A minibinder for a Chitinophaga sigma factor

A lone tryptophan sat at one end of the binding site, its broad ring offering a surface for nonpolar side chains. It belonged to the target, an ECF subfamily RNA polymerase sigma-70 factor from Chitinophaga.

Target sequence: MEDLLAAIKSGDHSALEQLYDAWHGRLYGYFYKKTSSKYLSEELVQIAFIKLWNSRHQLSTNWPLEVQLLRIMKTSLIDLLRKEVRDAKAYQLYNQHISQVAPTQQTEDFSNEQLQIVEKVMEAMPPVRKKVFHLSRYRGLSHKQIAIELAISPKTVENHITQALKQLRHLLK

Starting binder, with 67 residues and three helices: SLEEFLKTMRKIKKQADAVLEKIEKRGSPTLEDAKELKRLVDKALIAIILYLYSDSDEEDLRFIMGQ

A model of the two together, with the target as the first chain:
């Protein structure tokens, strides 16, 4: 894995093919778990490996490849689902209306607006909870690893994660 | 959970379809219609993000690694 990561980062196509051969089935299983769709799962595997290749210079040799691959898999899924929403008639009619009446809006950053709303809620969390959630959802640490890192119990870690998700779910009410 | 996510998405779609039917009958959208469609689109995109955060990275890694 680590040798494969360094080779991919340096532009070795053969290393990417080796990763695909070893991992495409695992990626498919993950996407199928999340979408229940064979078609979307096949498409997402392709999207994820294209994204991995295009962002290969941003890969870190100091972090496990599987954690970084999971990040790319999740962003690929988000990107595809956002595209499905943008292709919907409701989004297209909204865009038509905005271009007619509000020409000064920032269009490129509009697609990231929802992520910024989620990030604003996370910024308002108590500092320890925010750090626990970040370590769990962006750094891939287990509850035990987070507990050691922050010198708190694993149960306290779990409670912070539960409360963080509760705060975020409030956005859907 | 997947079930809760799908329920939320179906509710959002039903509400969006109602607005779209109203626009079709009238023949054009109003500013109020545009605001409601934006709210529903934002809610759908936020629901997608929260669904992907519903499992920990540890759980997802265990699944991918065959645990």
């Amino acid at each position: 894995m680590e040798d494969l990561l360094a080779a991919i980062k340096s532009g070795d196509h053969s290393a990417l093919e080796q990763l695909y051969d070893a991992w495409h089935g695992r990626l498919y299983g993950y996407f199928y778990k999340k979408t229940s769709s064979k078609y979307l799962s096949e498409e997402l595997v392709q999207i994820a490996f294209i994204k991995l290749w295009n962002s290969r210079h941003q890969l870190s040799t100091n972090w496990p490849l599987e954690v970084q691959l999971l990040r790319i898999m999740k962003t690929s899924l988000i990107d595809l689902l956002r595209k499905e929403v943008r292709d919907a008639k409701a989004y297209q009619l909204y865009n038509q209306h905005i271009s007619q009446v509000a020409p000064t809006q920032q269009t490129e950053d509009f697609s990231n607006e929802q992520l910024q709303i989620v990030e604003k809620v996370m910024e308002a969390m108590p500092p320890v909870r925010k750090k626990v959630f970040h370590l769990s959802r962006y750094r891939g640490l287990s509850h035990k690893q987070i507990a050691i890192e922050l010198a708190i119990s694993p149960k306290t870690v779990e409670n912070h994660i539960t409360q963080a998700l509760k705060q975020l779910r409030h956005l859907l009410k | 959970s997947l079930e809760e996510f799908l329920k939320t998405m179906r509710k959002i779609k039903k509400q969006a379809d109602a607005v779209l039917e109203k626009i079709e009958k009238r023949g054009s959208p109003t500013l109020e219609d545009a605001k409601e469609l934006k709210r529903l689109v934002d809610k759908a995109l936020i629901a997608i993000i929260l669904y992907l955060y519903s499992d920990s990275d540890e759980e997802d890694l265990r699944f991918i690694m065959g645990q």

All structures and binding outcomes here were computed predictions, not measurements. Each round applied mutations to the parent, the best design so far.

Round 1 combined A to K at position 16, E to W at 24, I to V at 46 and D to G at 55. With these in the binder, predicted affinity fell sharply, and no reliable complex emerged. Binder I46 had touched the target's Q114, I117, L171 and L172, while D55 paired with target K34. Trimming one and removing the other's charge may have hurt, though neither was tested alone.

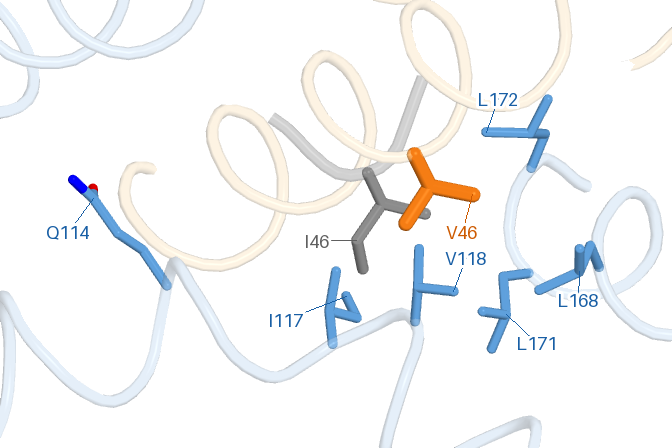
I to V at position 46, old side chain gray and new orange, with target residues including I117, L171 and L172 in blue. Only one of the repeated predictions is pictured each time, with dashes for its possible hydrogen bonds; the text counts only contacts that most of the models share.

In round 2, given L to H at position 31, S to Y at 56, L to M at 61 and I to E at 64, affinity was expected to decrease greatly. The binder could not be placed with confidence. Its I64 had nestled against the target's W23, R26, Y30 and M73, a largely nonpolar patch where burying a charge was plausibly costly.

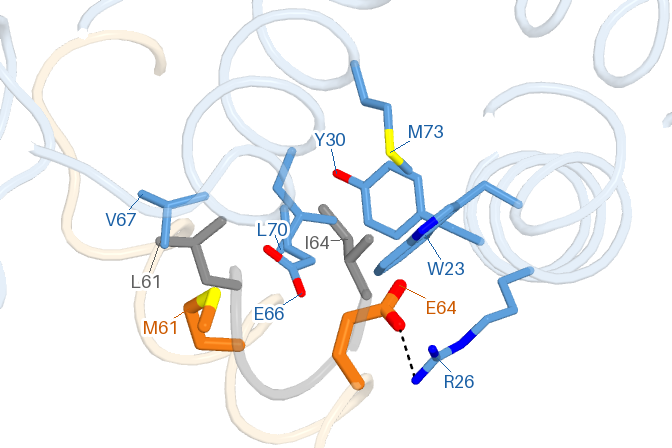
I to E at position 64 and L to M at 61, near target W23, Y30, V67 and L70.

Round 3's set, D to K at position 42, I to L at 49, D to L at 60 and M to W at 65, badly underperformed the parent in prediction. Its bound arrangement was uncertain. One suspect was the loss of binder D60, whose salt bridges to target K34 and K74 leucine could not reproduce.

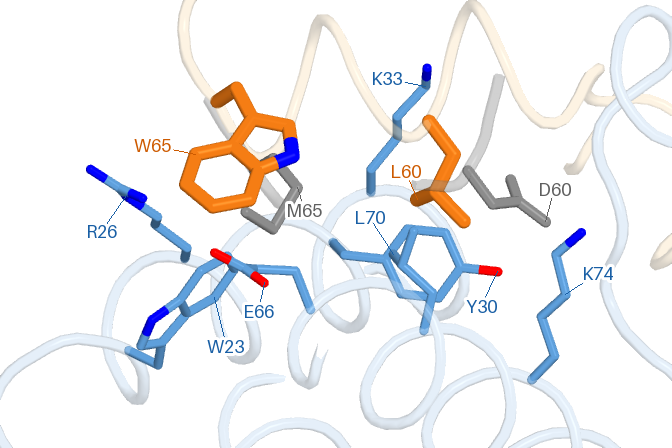
D to L at position 60 and M to W at 65, near target W23, Y30 and K74.

In round 4, T to H at position 30 with F to H at 63 seemed unfavorable to modelled binding, and yielded no dependable structure. Binder T30 had only grazed target H97, whereas F63 lay against target G29, Y30 and K33, perhaps a poor setting for a more polar ring.

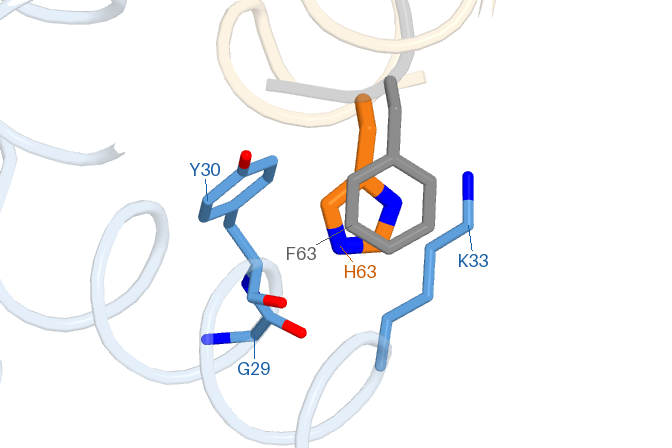
F to H at position 63, beside target G29, Y30 and K33.

In silico, round 5's F to E at position 63 lowered affinity. The glutamate formed a salt bridge with target K33 but let go of G29 and Y30. A charge pair apparently could not replace the ring's broad contact.

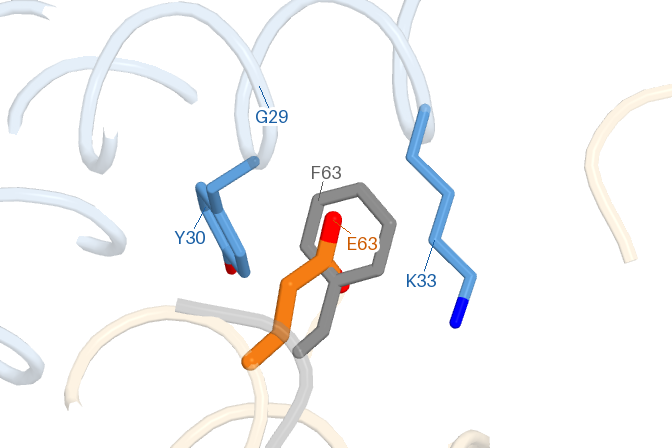
F to E at position 63, beside target G29, Y30 and K33.

For round 6, L to V at position 52, the computed result was much tighter binding. On the binder's second helix, valine kept leucine's contacts with target L77 and I78 and added K74, while binder I48 gained target I78 and R82. The shorter side chain may have let the helix settle closer, although salt bridges to target R71 and K34 were lost. This became the parent.

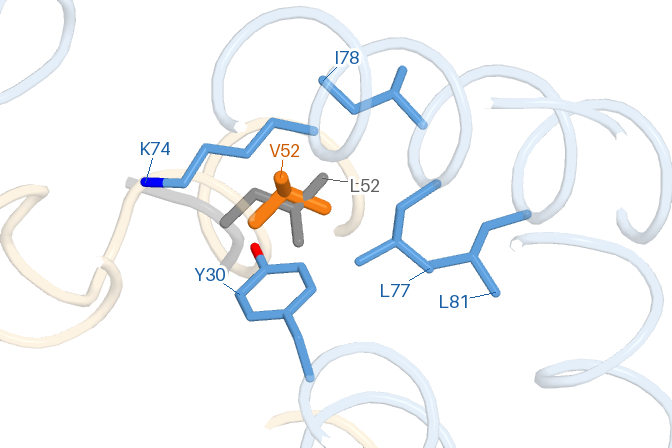
L to V at position 52, among target K74, L77, I78 and L81.

When the binder carried round 7's L to Y at position 45 and Y to H at 51, its predicted affinity rose. Tyrosine touched the same target residues as leucine, R82, V85, F110 and Q114, and histidine preserved a hydrogen bond to the target's K34 backbone. Binder L2 picked up target T35, but the contacts explained little. Both mutations were carried forward.

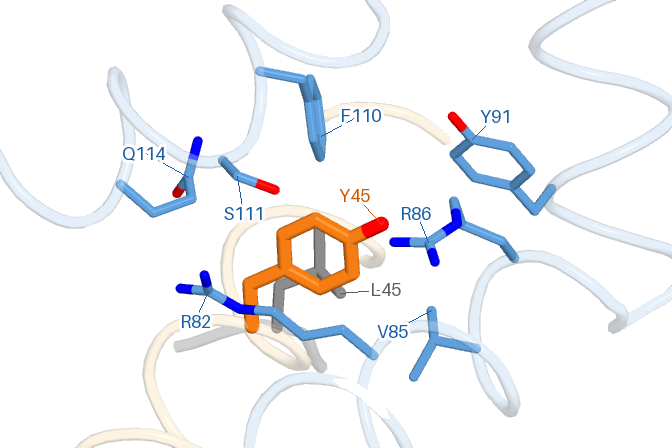
L to Y at position 45, near target R82, V85, R86 and F110.

With round 8's L to V at position 20, affinity was expected to stay put. Either side chain on this first helix reached target K89, A90 and L93, so the extra carbon seemed dispensable. The parent stayed.

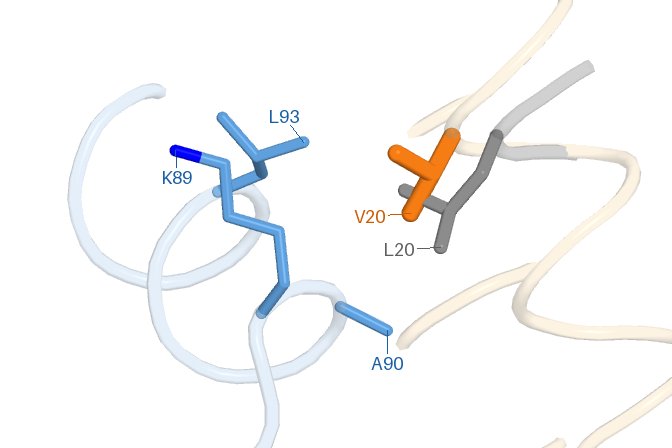
L to V at position 20, facing target K89, A90 and L93.

Round 9's pair, P to I at position 29 and Y to E at 53, matched the parent in prediction and was set aside. In the binder's loop, isoleucine added target L93 to proline's contact with H97. Glutamate traded tyrosine's contacts with target K74, I78, R137 and Y138 for a salt bridge to R71. Gains and losses may have cancelled.

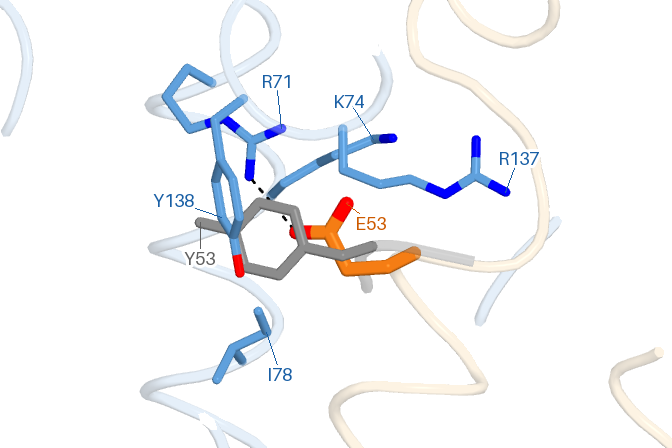
Y to E at position 53, near target R71, K74, R137 and Y138.

In round 10, I to E at position 49 appeared inconsequential for modelled binding and was not kept. Isoleucine had rested on target R82; glutamate paired with both R82 and R137 and touched V118 and L168. The cost of stripping water from the charge may have offset those gains.

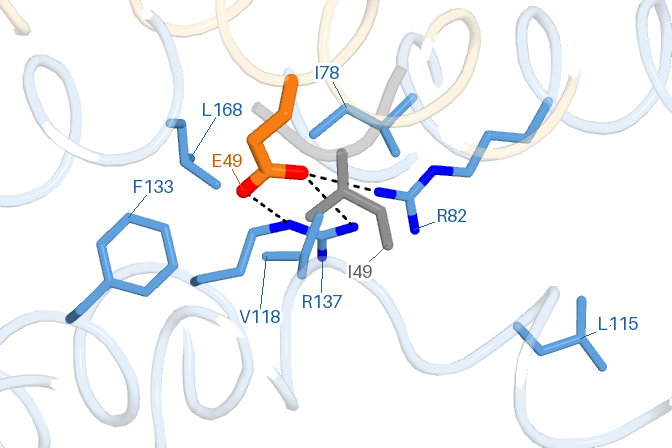
I to E at position 49, near target R82, V118 and R137.

In silico, round 11's L to S at position 37 did not alter affinity, and the parent remained. Even small, polar serine still met target Y94, suggesting that bulk mattered little here.

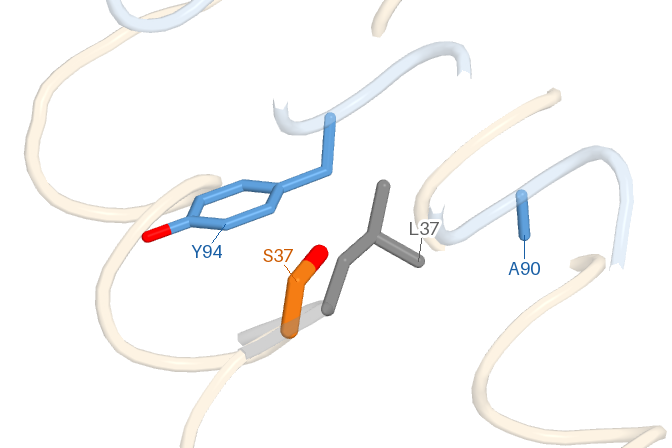
L to S at position 37, beside target A90 and Y94.

For round 12's L to V at position 20, E to Q at 24, L to I at 50 and I to F at 64, computed binding was essentially unaltered. Binder positions 20 and 50 kept their partners, and 24 stayed peripheral. Phenylalanine held target W23, R26 and M73, exchanging Y30 for L27, E66 and L69, so this patch seemed to accept a larger nonpolar group. The parent stood.

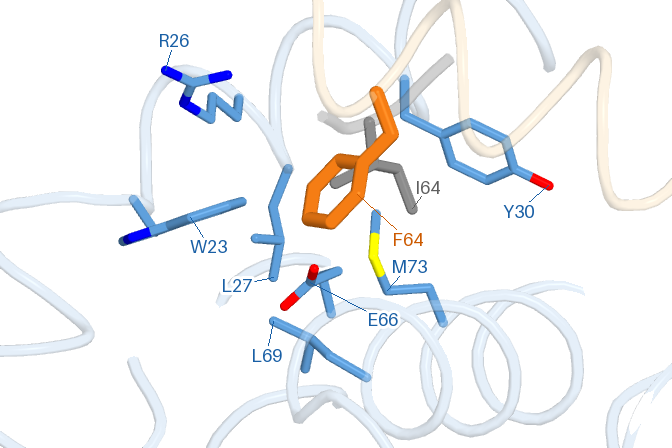
I to F at position 64, among target W23, R26, L27, Y30 and M73.

When the binder carried round 13's F to W at position 5, L to V at 20, I to E at 49 and Y to M at 53, predicted affinity rose. Tryptophan leaned on target L81, which phenylalanine had only brushed, and valine kept leucine's partners. Glutamate again bridged target R82 and R137, while methionine retained K74 and I78 but released R137 and Y138. Binder Y45 also gained a hydrogen bond to target R86. The mutations at 20 and 49 had each been neutral alone, which pointed to the other two or to a combined effect. All four entered the parent.

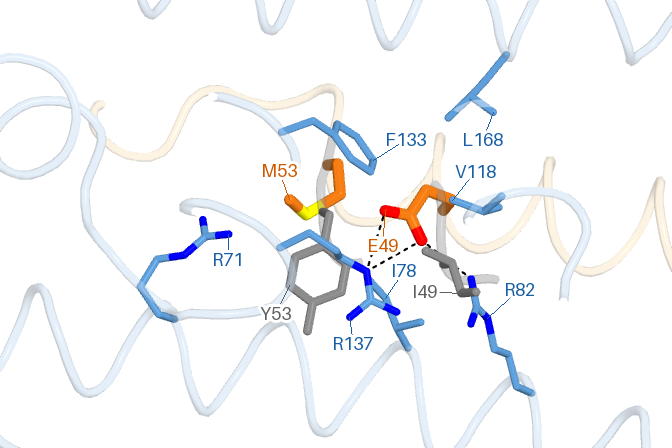
Y to M at position 53 and I to E at 49, near target I78, R82 and R137.

Given round 14's L to I at position 50, affinity was expected to hold steady. Isoleucine lost target L165 but kept L168, R169 and L172, a mostly greasy surface that apparently suited either isomer. The parent kept leucine.

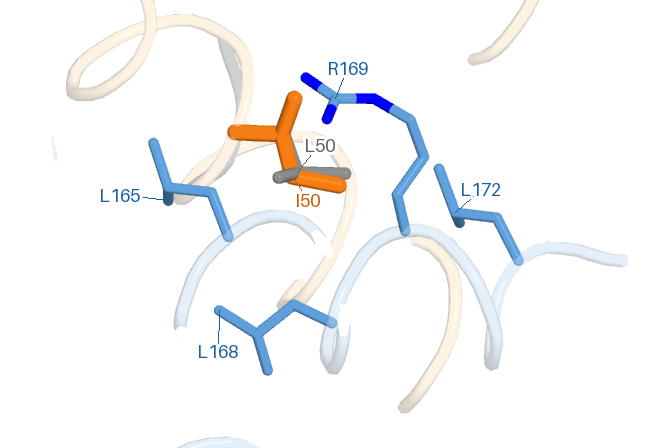
L to I at position 50, against target L165, L168, R169 and L172.

Round 15's pair, I to Y at position 48 and M to F at 53, underperformed the parent in prediction and was dropped. Phenylalanine added target R137 and L165, but tyrosine gave up I78 and R82 for V85, and binder Y45 lost its hydrogen bond. Two added rings may have crowded the helix.

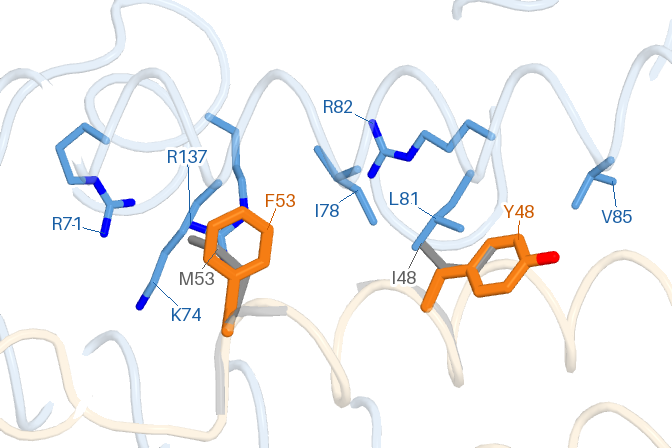
M to F at position 53 and I to Y at 48, near target I78, L81, V85 and R137.

In round 16, L to W at position 2, P to L at 29, D to Q at 42 and F to V at 63 seemed unfavorable to modelled binding, so the parent stayed. Tryptophan added target K34 and S36, and leucine added L93. However, glutamine lost target I117, and valine left G29 and Y30 while scarcely reaching K33. Losing the ring at 63 was a plausible cause, as in round 5.

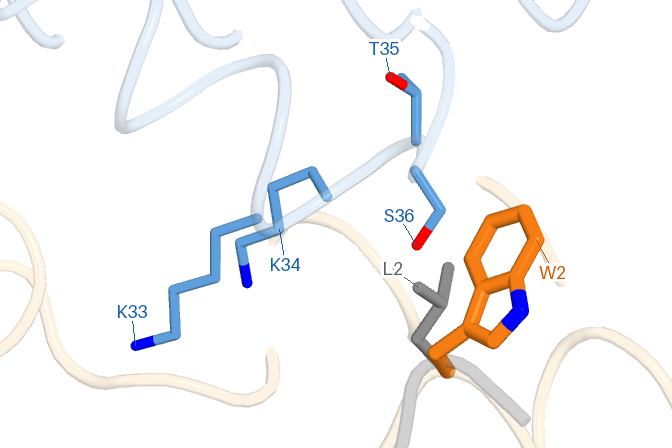
L to W at position 2, beside target K33, K34, T35 and S36.

The best design overall came from round 13 and was predicted to bind far better than the start, from which it differed by carrying W5, V20, Y45, E49, H51, V52 and M53.

Final sequence: SLEEWLKTMRKIKKQADAVVEKIEKRGSPTLEDAKELKRLVDKAYIAIELHVMSDSDEEDLRFIMGQ

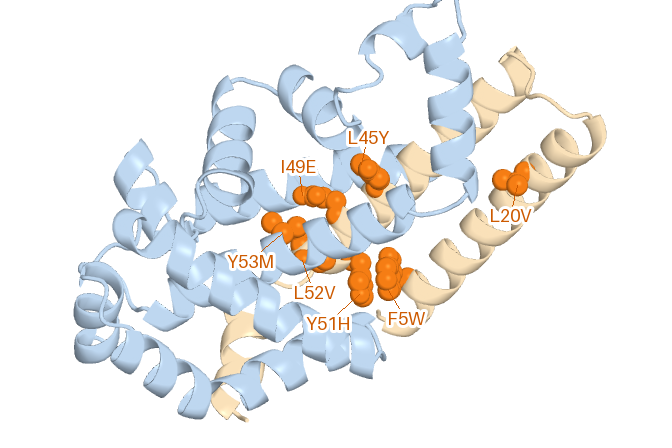
The final complex, target pale blue and binder pale orange, with side chains that differ from the start as orange spheres.

The predictions favored a mostly nonpolar second helix fitted closely to the target. The clearest preference was valine over leucine at binder position 52, against target K74, L77 and I78. Nearby, binder I48 met target I78 and L81, while binder I46 and L50 covered target L168 and L172. The binder's W5, Y45, H51 and M53 were favored only within combinations, and its E49 complemented two target arginines without improving predicted binding alone.

On the third helix, the predictions favored phenylalanine at 63 against target G29 and Y30 and, less certainly, an acid at 60 near target K74 and a nonpolar residue at 64 beside target W23. Binder positions 20 and 37 tolerated smaller side chains. The predictions argued against giving up F63 and against adding rings at 48 and 53 together, and new salt bridges were no guarantee of tighter modelled binding.